# Fitting a minibinder to an aromatic site on a DUF1579 protein

Let's begin with a tryptophan. It sat on a loop of our target, a DUF1579 domain-containing protein from Kineococcus, in a site that combined aromatic strands with loops carrying leucines and acidic residues. Every structure and binding effect we'll discuss was computed, and none was measured.

The target: MTSFADRAGTWAGQNSFRLLATDEPRPAPASAVLGVQGPLTTLAYAWEHPTDGDQAGSLTVGPGPDDGSAVALWGDSWHQAPEAKVLTGHRDGASVTVGYDYAPGQWRWEITLTATDDGLELRMDNVPLEGDEERYAAMAARLHRT

The starting binder, 74 residues long: VNFSEERLEAIEEVAAILRPIVREELKKRPKSMIEFARASSEMAKEYGLNDDEAAEVVKRILKFYRSLLKELYQ

A model of the two together, with the target as the first chain:
């Protein structure tokens, strides 16, 4: 079972942002506060958009109804505004991955939170569901304890 | 899903309304694919399209969006 209990606290590092797969990733500072209450992991994070400036988001994730499943509530001032969104997925090893099909049959957004050896990684993928185009990381934040 | 010619015309009528709106918004600043997918689906349903038809509008708008971003910002 994935547990983030040993990762509670404050985190800082770098995020790489891109809008389309063909864009050059744009690195910028990122930070997060991870909390654990009972079965829930909360992540409050901040990132910088290259032109729109400071952005913030929140992911609260916990176990879903099935073994190994996960459910989350997600909001982000740039990617997912103004509505918060219920995401579903799975826990696997040191990672939890949740997502939803924001364009059914065509595009899915996936968020992966990983407890790495020395830190914490927050990754968001834009996932094509048809055609032969490959998924890409729209955001990838690598964070270390502060 | 297969659409009759009448439904394809209705789909394209809504897409045609949306394309200039998308262009004007993207001239101001880049916006997320999620935002345009949601807005396009909402407008398609306001015009009376069903879920499958709205999904086709979204497909056309996201294709236009991606092509337009390459034109405007790359």
């Amino acid at each position: 079972m994935t547990s983030f209990a040993d990762r509670a606290g404050t985190w800082a590092g770098q995020n790489s942002f891109r809008l389309l797969a063909t864009d050059e990733p744009r690195p910028a500072p990122a930070s997060a506060v991870l909390g654990v209450q009972g079965p829930l992991t909360t992540l409050a994070y901040a990132w910088e958009h290259p032109t729109d400036g400071d952005q913030a988001g929140s992911l609260t994730v916990g176990p879903g109804p099935d073994d190994g499943s996960a459910v989350a509530l997600w909001g982000d001032s740039w990617h997912q505004a103004p509505e918060a969104k219920v995401l579903t997925g799975h826990r696997d090893g040191a990672s939890v991955t949740v997502g939803y099909d924001y364009a059914p049959g065509q595009w899915r957004w996936e968020i992966t939170l990983t407890a790495t050896d020395d830190g914490l990684e927050l990754r968001m993928d834009n996932v094509p569901l048809e055609g032969d185009e490959e998924r890409y990381a729209a955001m990838a934040a690598r964070l270390h304890r502060t | 899903v297969n659409f009759s010619e009448e439904r394809l015309e209705a789909i394209e009528e809504v897409a045609a309304i949306l394309r200039p709106i998308v262009r004007e918004e993207l001239k101001k600043r880049p916006k997320s694919m999620i935002e345009f997918a949601r807005a396009s689906s909402e407008m398609a349903k306001e015009y009376g399209l069903n879920d499958d038809e709205a999904a086709e509008v979204v497909k056309r708008i996201l294709k236009f969006y991606r092509s337009l971003l390459k034109e405007l910002y790359q």

The binder's loop placed S32 against that tryptophan, target W78. Its second helix laid M33, I34 and A37 among the target's aromatic strands, while its third paired K59 and R66 with target glutamates. Each mutant was made from the best design so far, which I'll call the template.

## The loop and the third helix

Against the target, the R29V, K59R, L62K mutant was predicted to perform far worse than the template. V29 lost the salt bridge to target D52, and R59 took up that partner, leaving target Q106 and E130. K62 reached target W78. The binder had shifted pose, apparently to a poorer arrangement.

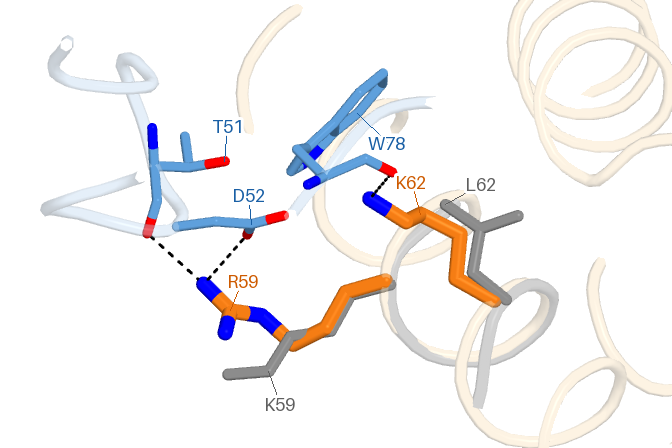
K59R and L62K near target D52 and W78, with the old binder overlaid on the new pose, old side chains gray, new ones orange and target residues blue. Throughout, dashed lines are the polar contacts of just the one model drawn; the description keeps to bonds found in a majority of the models.

R66E with K70A was worth a look, because it greatly impaired predicted binding. R66 had rested against target W107 and paired with E133, while K70 had grazed target L20. The mutant could not be placed reliably, though a glutamate facing a glutamate suggested repulsion.

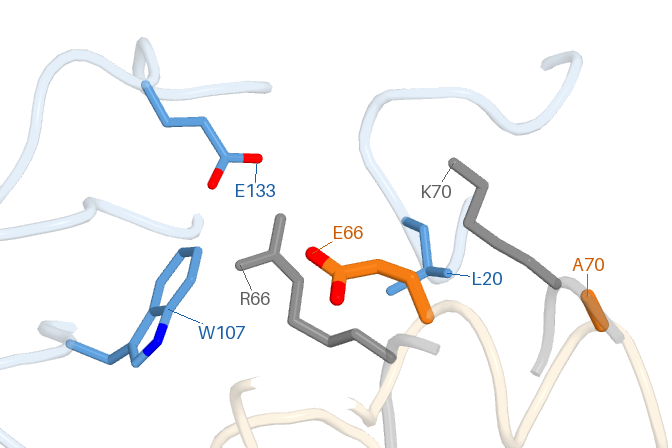
R66E and K70A overlaid on the earlier pose, near target L20, W107 and E133.

Within the binder, S32L with L69Q sharply decreased computed affinity. S32 had touched target W78, and L69 the target's L19 and L20. No dependable pose emerged, so I couldn't assign the loss to either substitution.

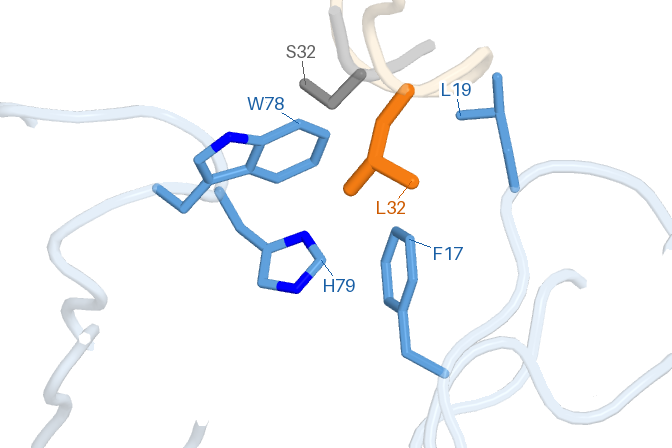
S32L beside target L19, W78 and H79.

Relative to the template, K59G with R66Y was expected to bind far worse. Glycine gave up the salt bridge to target E130, and the backbone hydrogen bonds to target Q106 disappeared. Y66 met target L20 and E133 but had no charge to offer. Removing both cations plausibly loosened this helix.

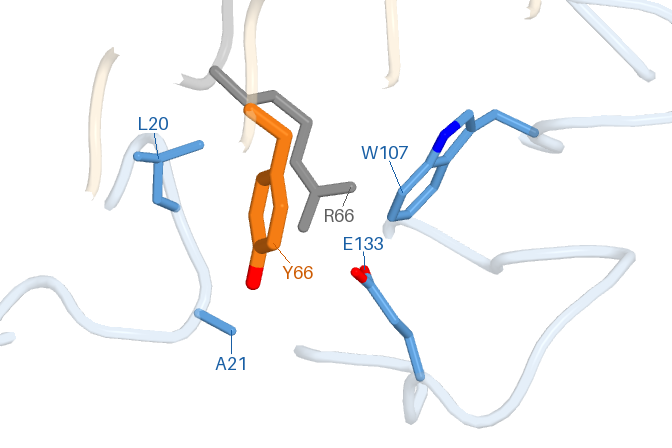
R66Y near target L20, W107 and E133.

## The aromatic patch and its surroundings

With S32Q and R38M swapped in, we ended up with a much weaker predicted binder. Q32 added target L19 and H79 to its W78 contact, and position 38 moved from target E83 to Y102. Meanwhile M33 lost target Y102, and I34 lost target W74. The new contacts may have come at the expense of the overall fit.

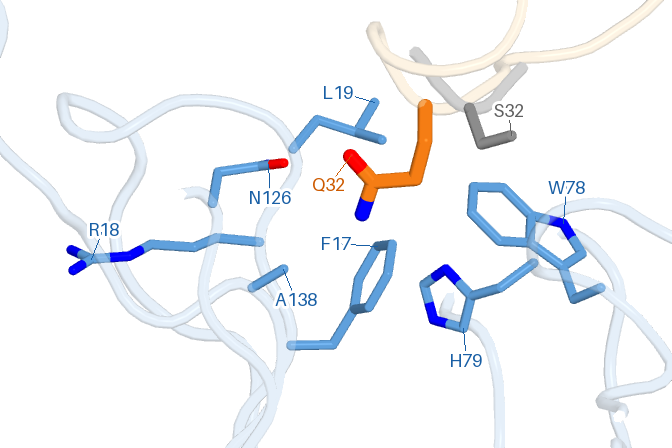
S32Q among target L19, W78 and H79.

Against the target, the S32H, I34L, A54E mutant performed far worse in the prediction. I34 had nestled among target W74, Y102 and W109, S32 had met target W78, and A54 had lacked a lasting partner. With no trustworthy pose, crowding at 32 or a shape mismatch at 34 remained guesses.

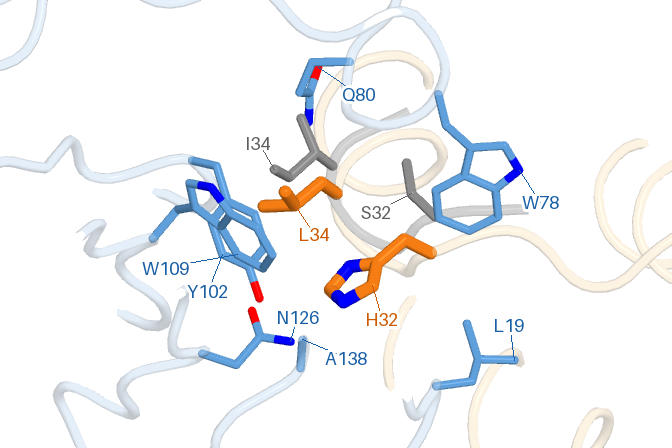
I34L and S32H near target W78, Y102 and W109.

I34Y with R66H deserved a look, because it severely impaired modelled binding. The pose was again uncertain. Tyrosine may have been too large for the isoleucine's aromatic pocket, and histidine, shorter than arginine and mostly neutral, may have been a poor partner for target E133.

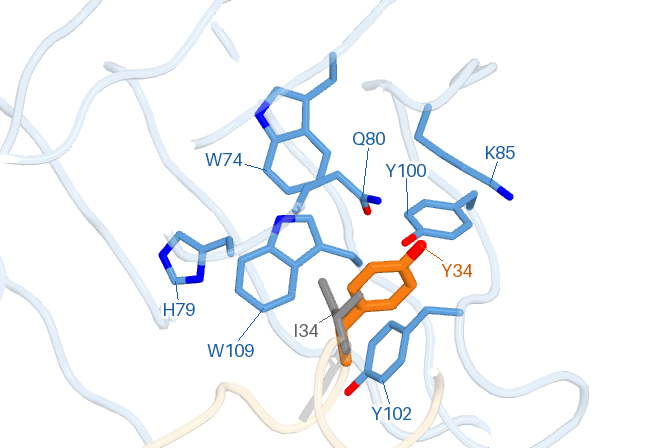
I34Y overlaid on the earlier pose, among target W74, Y102 and W109.

Within the binder, K31D, A55N and R66D greatly decreased predicted affinity. K31 had brushed target L19 and W78, and A55 had made a backbone hydrogen bond with target Q106. No clear pose resulted, but reversing the charge opposite target E133 was again a suspect.

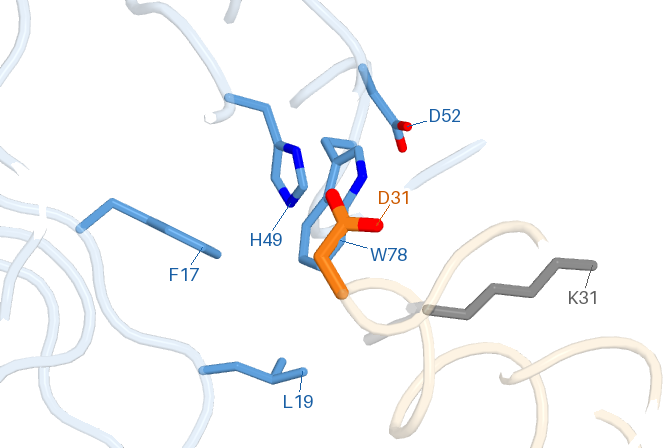
K31D overlaid on the earlier pose, near target L19, D52 and W78.

Relative to the template, V58A with R66Y was predicted to bind far worse. V58 had only skimmed target A103 and Q106, whereas R66 had supplied both packing and a salt bridge. That made the arginine the likelier loss, although the mutant had no reliable placement to confirm it.

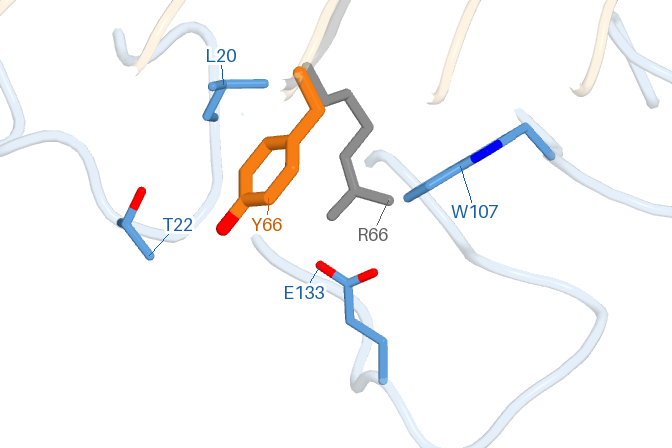
R66Y overlaid on the earlier pose, beside target L20, W107 and E133.

## The charged rim and the central pocket

Swapping in Y47R and Y73R gave a stronger predicted binder, which became the template. Neither tyrosine had held a steady contact. R47 still made none, but R73, near the end of the third helix, formed a salt bridge with target D23. That pairing offered a plausible explanation, though the substitutions were not tested separately.

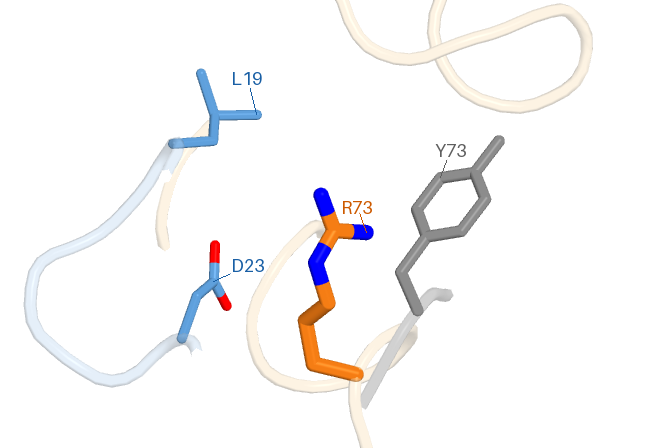
Y73R near target L19 and D23.

Against the target, the E35P, R66E mutant was computed to perform far worse than this new template. E66 touched target L20 in place of W107 and E133. Position 35, previously free, now grazed target H79, and I34 lost target W74. The charge reversal could have been responsible, as could a proline constraining the second helix.

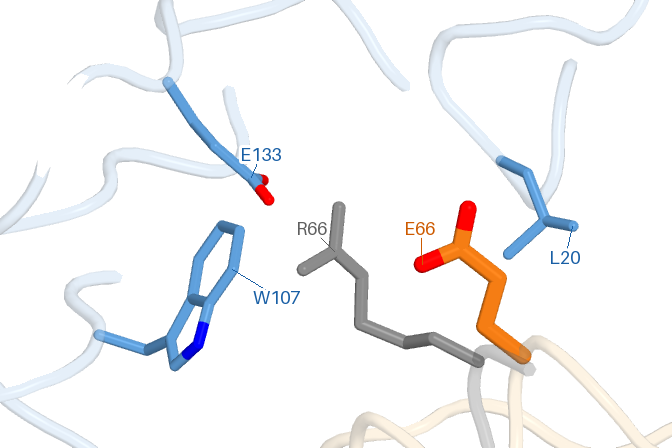
R66E beside target L20, W107 and E133.

I34P with the reversion R47Y merited a look, because it greatly impaired predicted binding. Proline kept target Y102 and W109 but no longer reached W74, and binder R66 came off target W107. Position 47 made no contact either way, so I suspected a poorly filled pocket or an altered backbone.

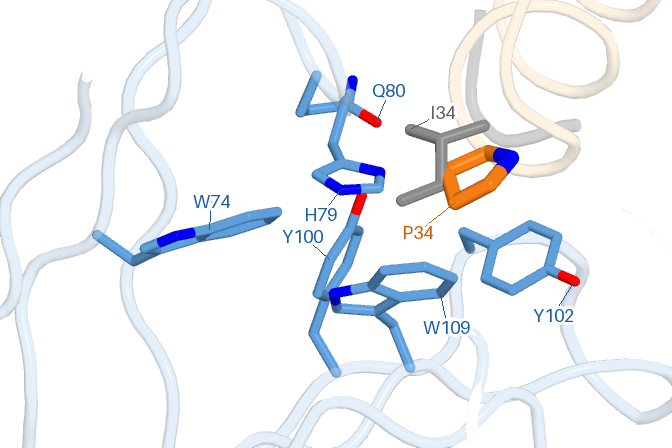
I34P among target W74, Y102 and W109.

Within the binder, I34V with K59R decreased computed affinity. R59 preserved the lysine's contacts with target Q106 and E130. Valine, one carbon smaller than isoleucine, touched target Q80 and Y102 but lost W74 and W109, suggesting that even modest trimming here carried a cost.

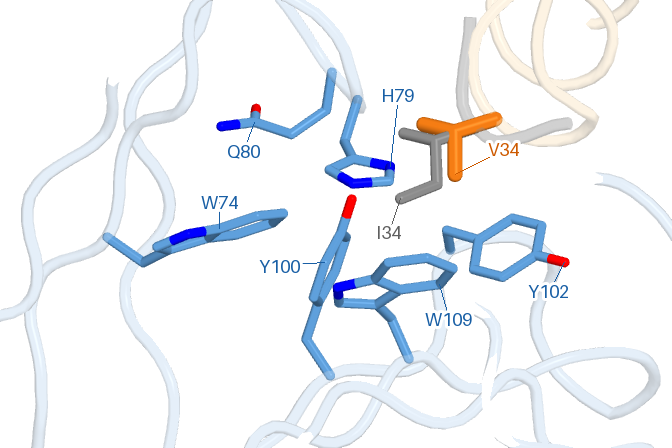
I34V among target W74, Q80, Y102 and W109.

Relative to the template, the P30E, R38D, S41Q mutant was expected to bind better, and all three substitutions were carried forward. E30 settled against target L19, which proline had only grazed. R38 had hydrogen-bonded to the backbone of target A81; D38 instead paired with target K85, despite the like charge of E83 nearby. Position 41 gained light contact with target Y102 and P104, and binder E42 no longer sat close to target E83. Any of these could have helped.

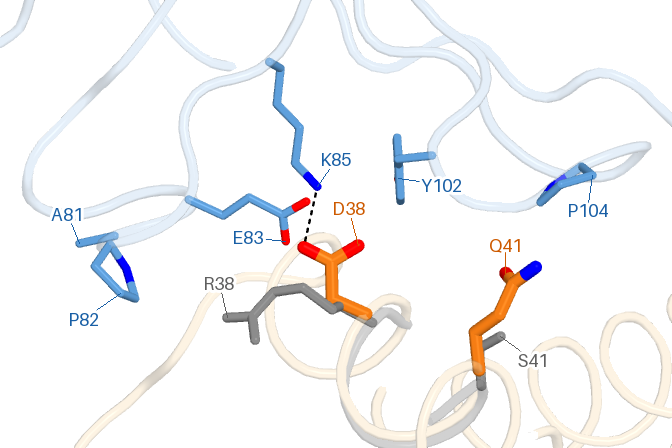
R38D and S41Q near target E83, K85, Y102 and P104.

## Around the target's leucine pair

With E30R, K31R and L69Q swapped in, the design was predicted to bind about like the template, which we kept. R30 left target L19 and took over target D52 from binder R29, which turned to target D23. R31 stayed peripheral. Q69 kept target L20 and traded L19 for T22, with a backbone hydrogen bond. Gains apparently balanced losses, even though I34 lost target W74.

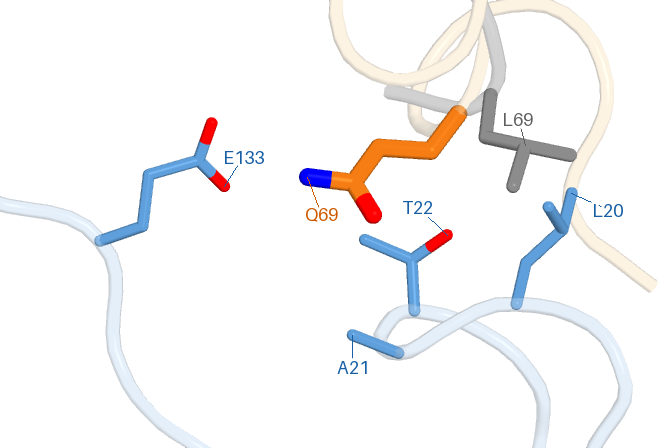
L69Q near target L20 and T22, with the old binder overlaid on the new pose.

Against the target, the M33F, E35V mutant performed better in the prediction and became the template. F33 kept target Y102 and exchanged W107 for L19, while V35 rested on target Q80, which the glutamate had only brushed. A rigid ring and a compact nonpolar neighbour may have suited this largely hydrophobic surface.

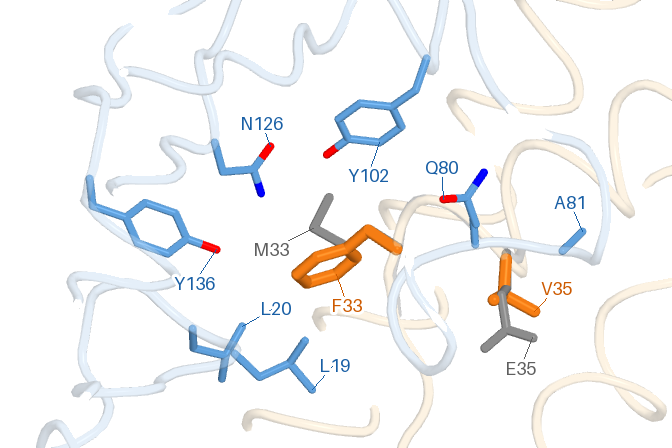
M33F and E35V near target L19, Q80 and Y102.

I34H, A55I and K59L were worth a look, because together they severely impaired modelled binding. The more polar H34 kept target Y102 and W109 but lost W74 and Q80. L59 still touched target Q106 but could not pair with E130. Closer packing of I55 against target P104 evidently did not compensate.

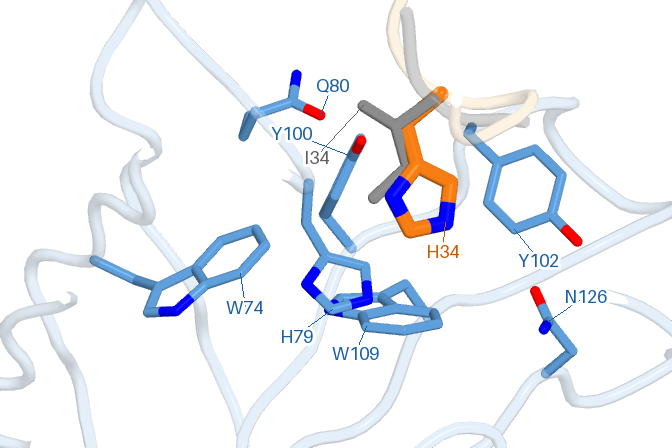
I34H among target W74, Q80, Y102 and W109.

Within the binder, E30R with L62W sharply decreased predicted affinity. R30 exchanged target L19 for a backbone hydrogen bond with W78. Where L62 had made only glancing contacts, W62 engaged target L20, W107 and E133. However, F33 lost target L19, I34 lost target W74, and D38 lost target K85, so the bulky ring may have displaced the second helix.

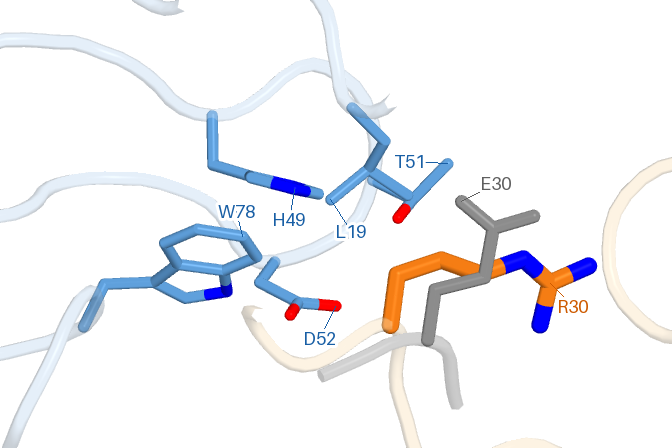
E30R near target L19, D52 and W78.

## The whole interface

The best design was the M33F, E35V mutant, which also carried P30E, R38D, S41Q, Y47R and Y73R. It was predicted to bind far better than the start, with a confidently modelled interface.

Its sequence: VNFSEERLEAIEEVAAILRPIVREELKKREKSFIVFADASQEMAKERGLNDDEAAEVVKRILKFYRSLLKELRQ

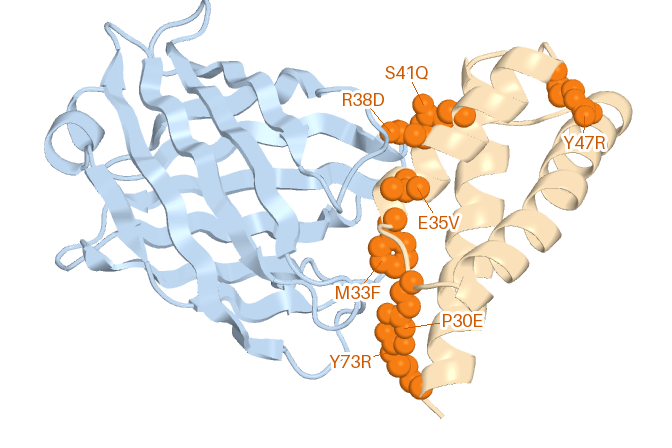
The final complex, with the target pale blue, the binder pale orange and side chains that differ from the start as orange spheres.

So what did this target want? At the centre, the predictions favored nonpolar side chains that fitted closely: I34 among target W74, Q80, Y102 and W109, flanked by F33, V35 and A37. In the loop they favored a small S32 against target W78 and H79. Around the rim they favored complementary charges, pairing binder R29, D38, K59 and R73 with target D52, K85, E130 and D23, respectively. R66 lay against target W107, and L69 covered the target's leucine pair, though glutamine was tolerated there in one combination.

The predictions disfavored every mutant that replaced I34, K59 or R66, enlarged S32, or put lysine or tryptophan at binder position 62. Those substitutions always came with others, so no single cause was isolated. Still, the pattern favored preserving the central fit and the third helix's positive charges, and adding contacts only where they left that arrangement intact.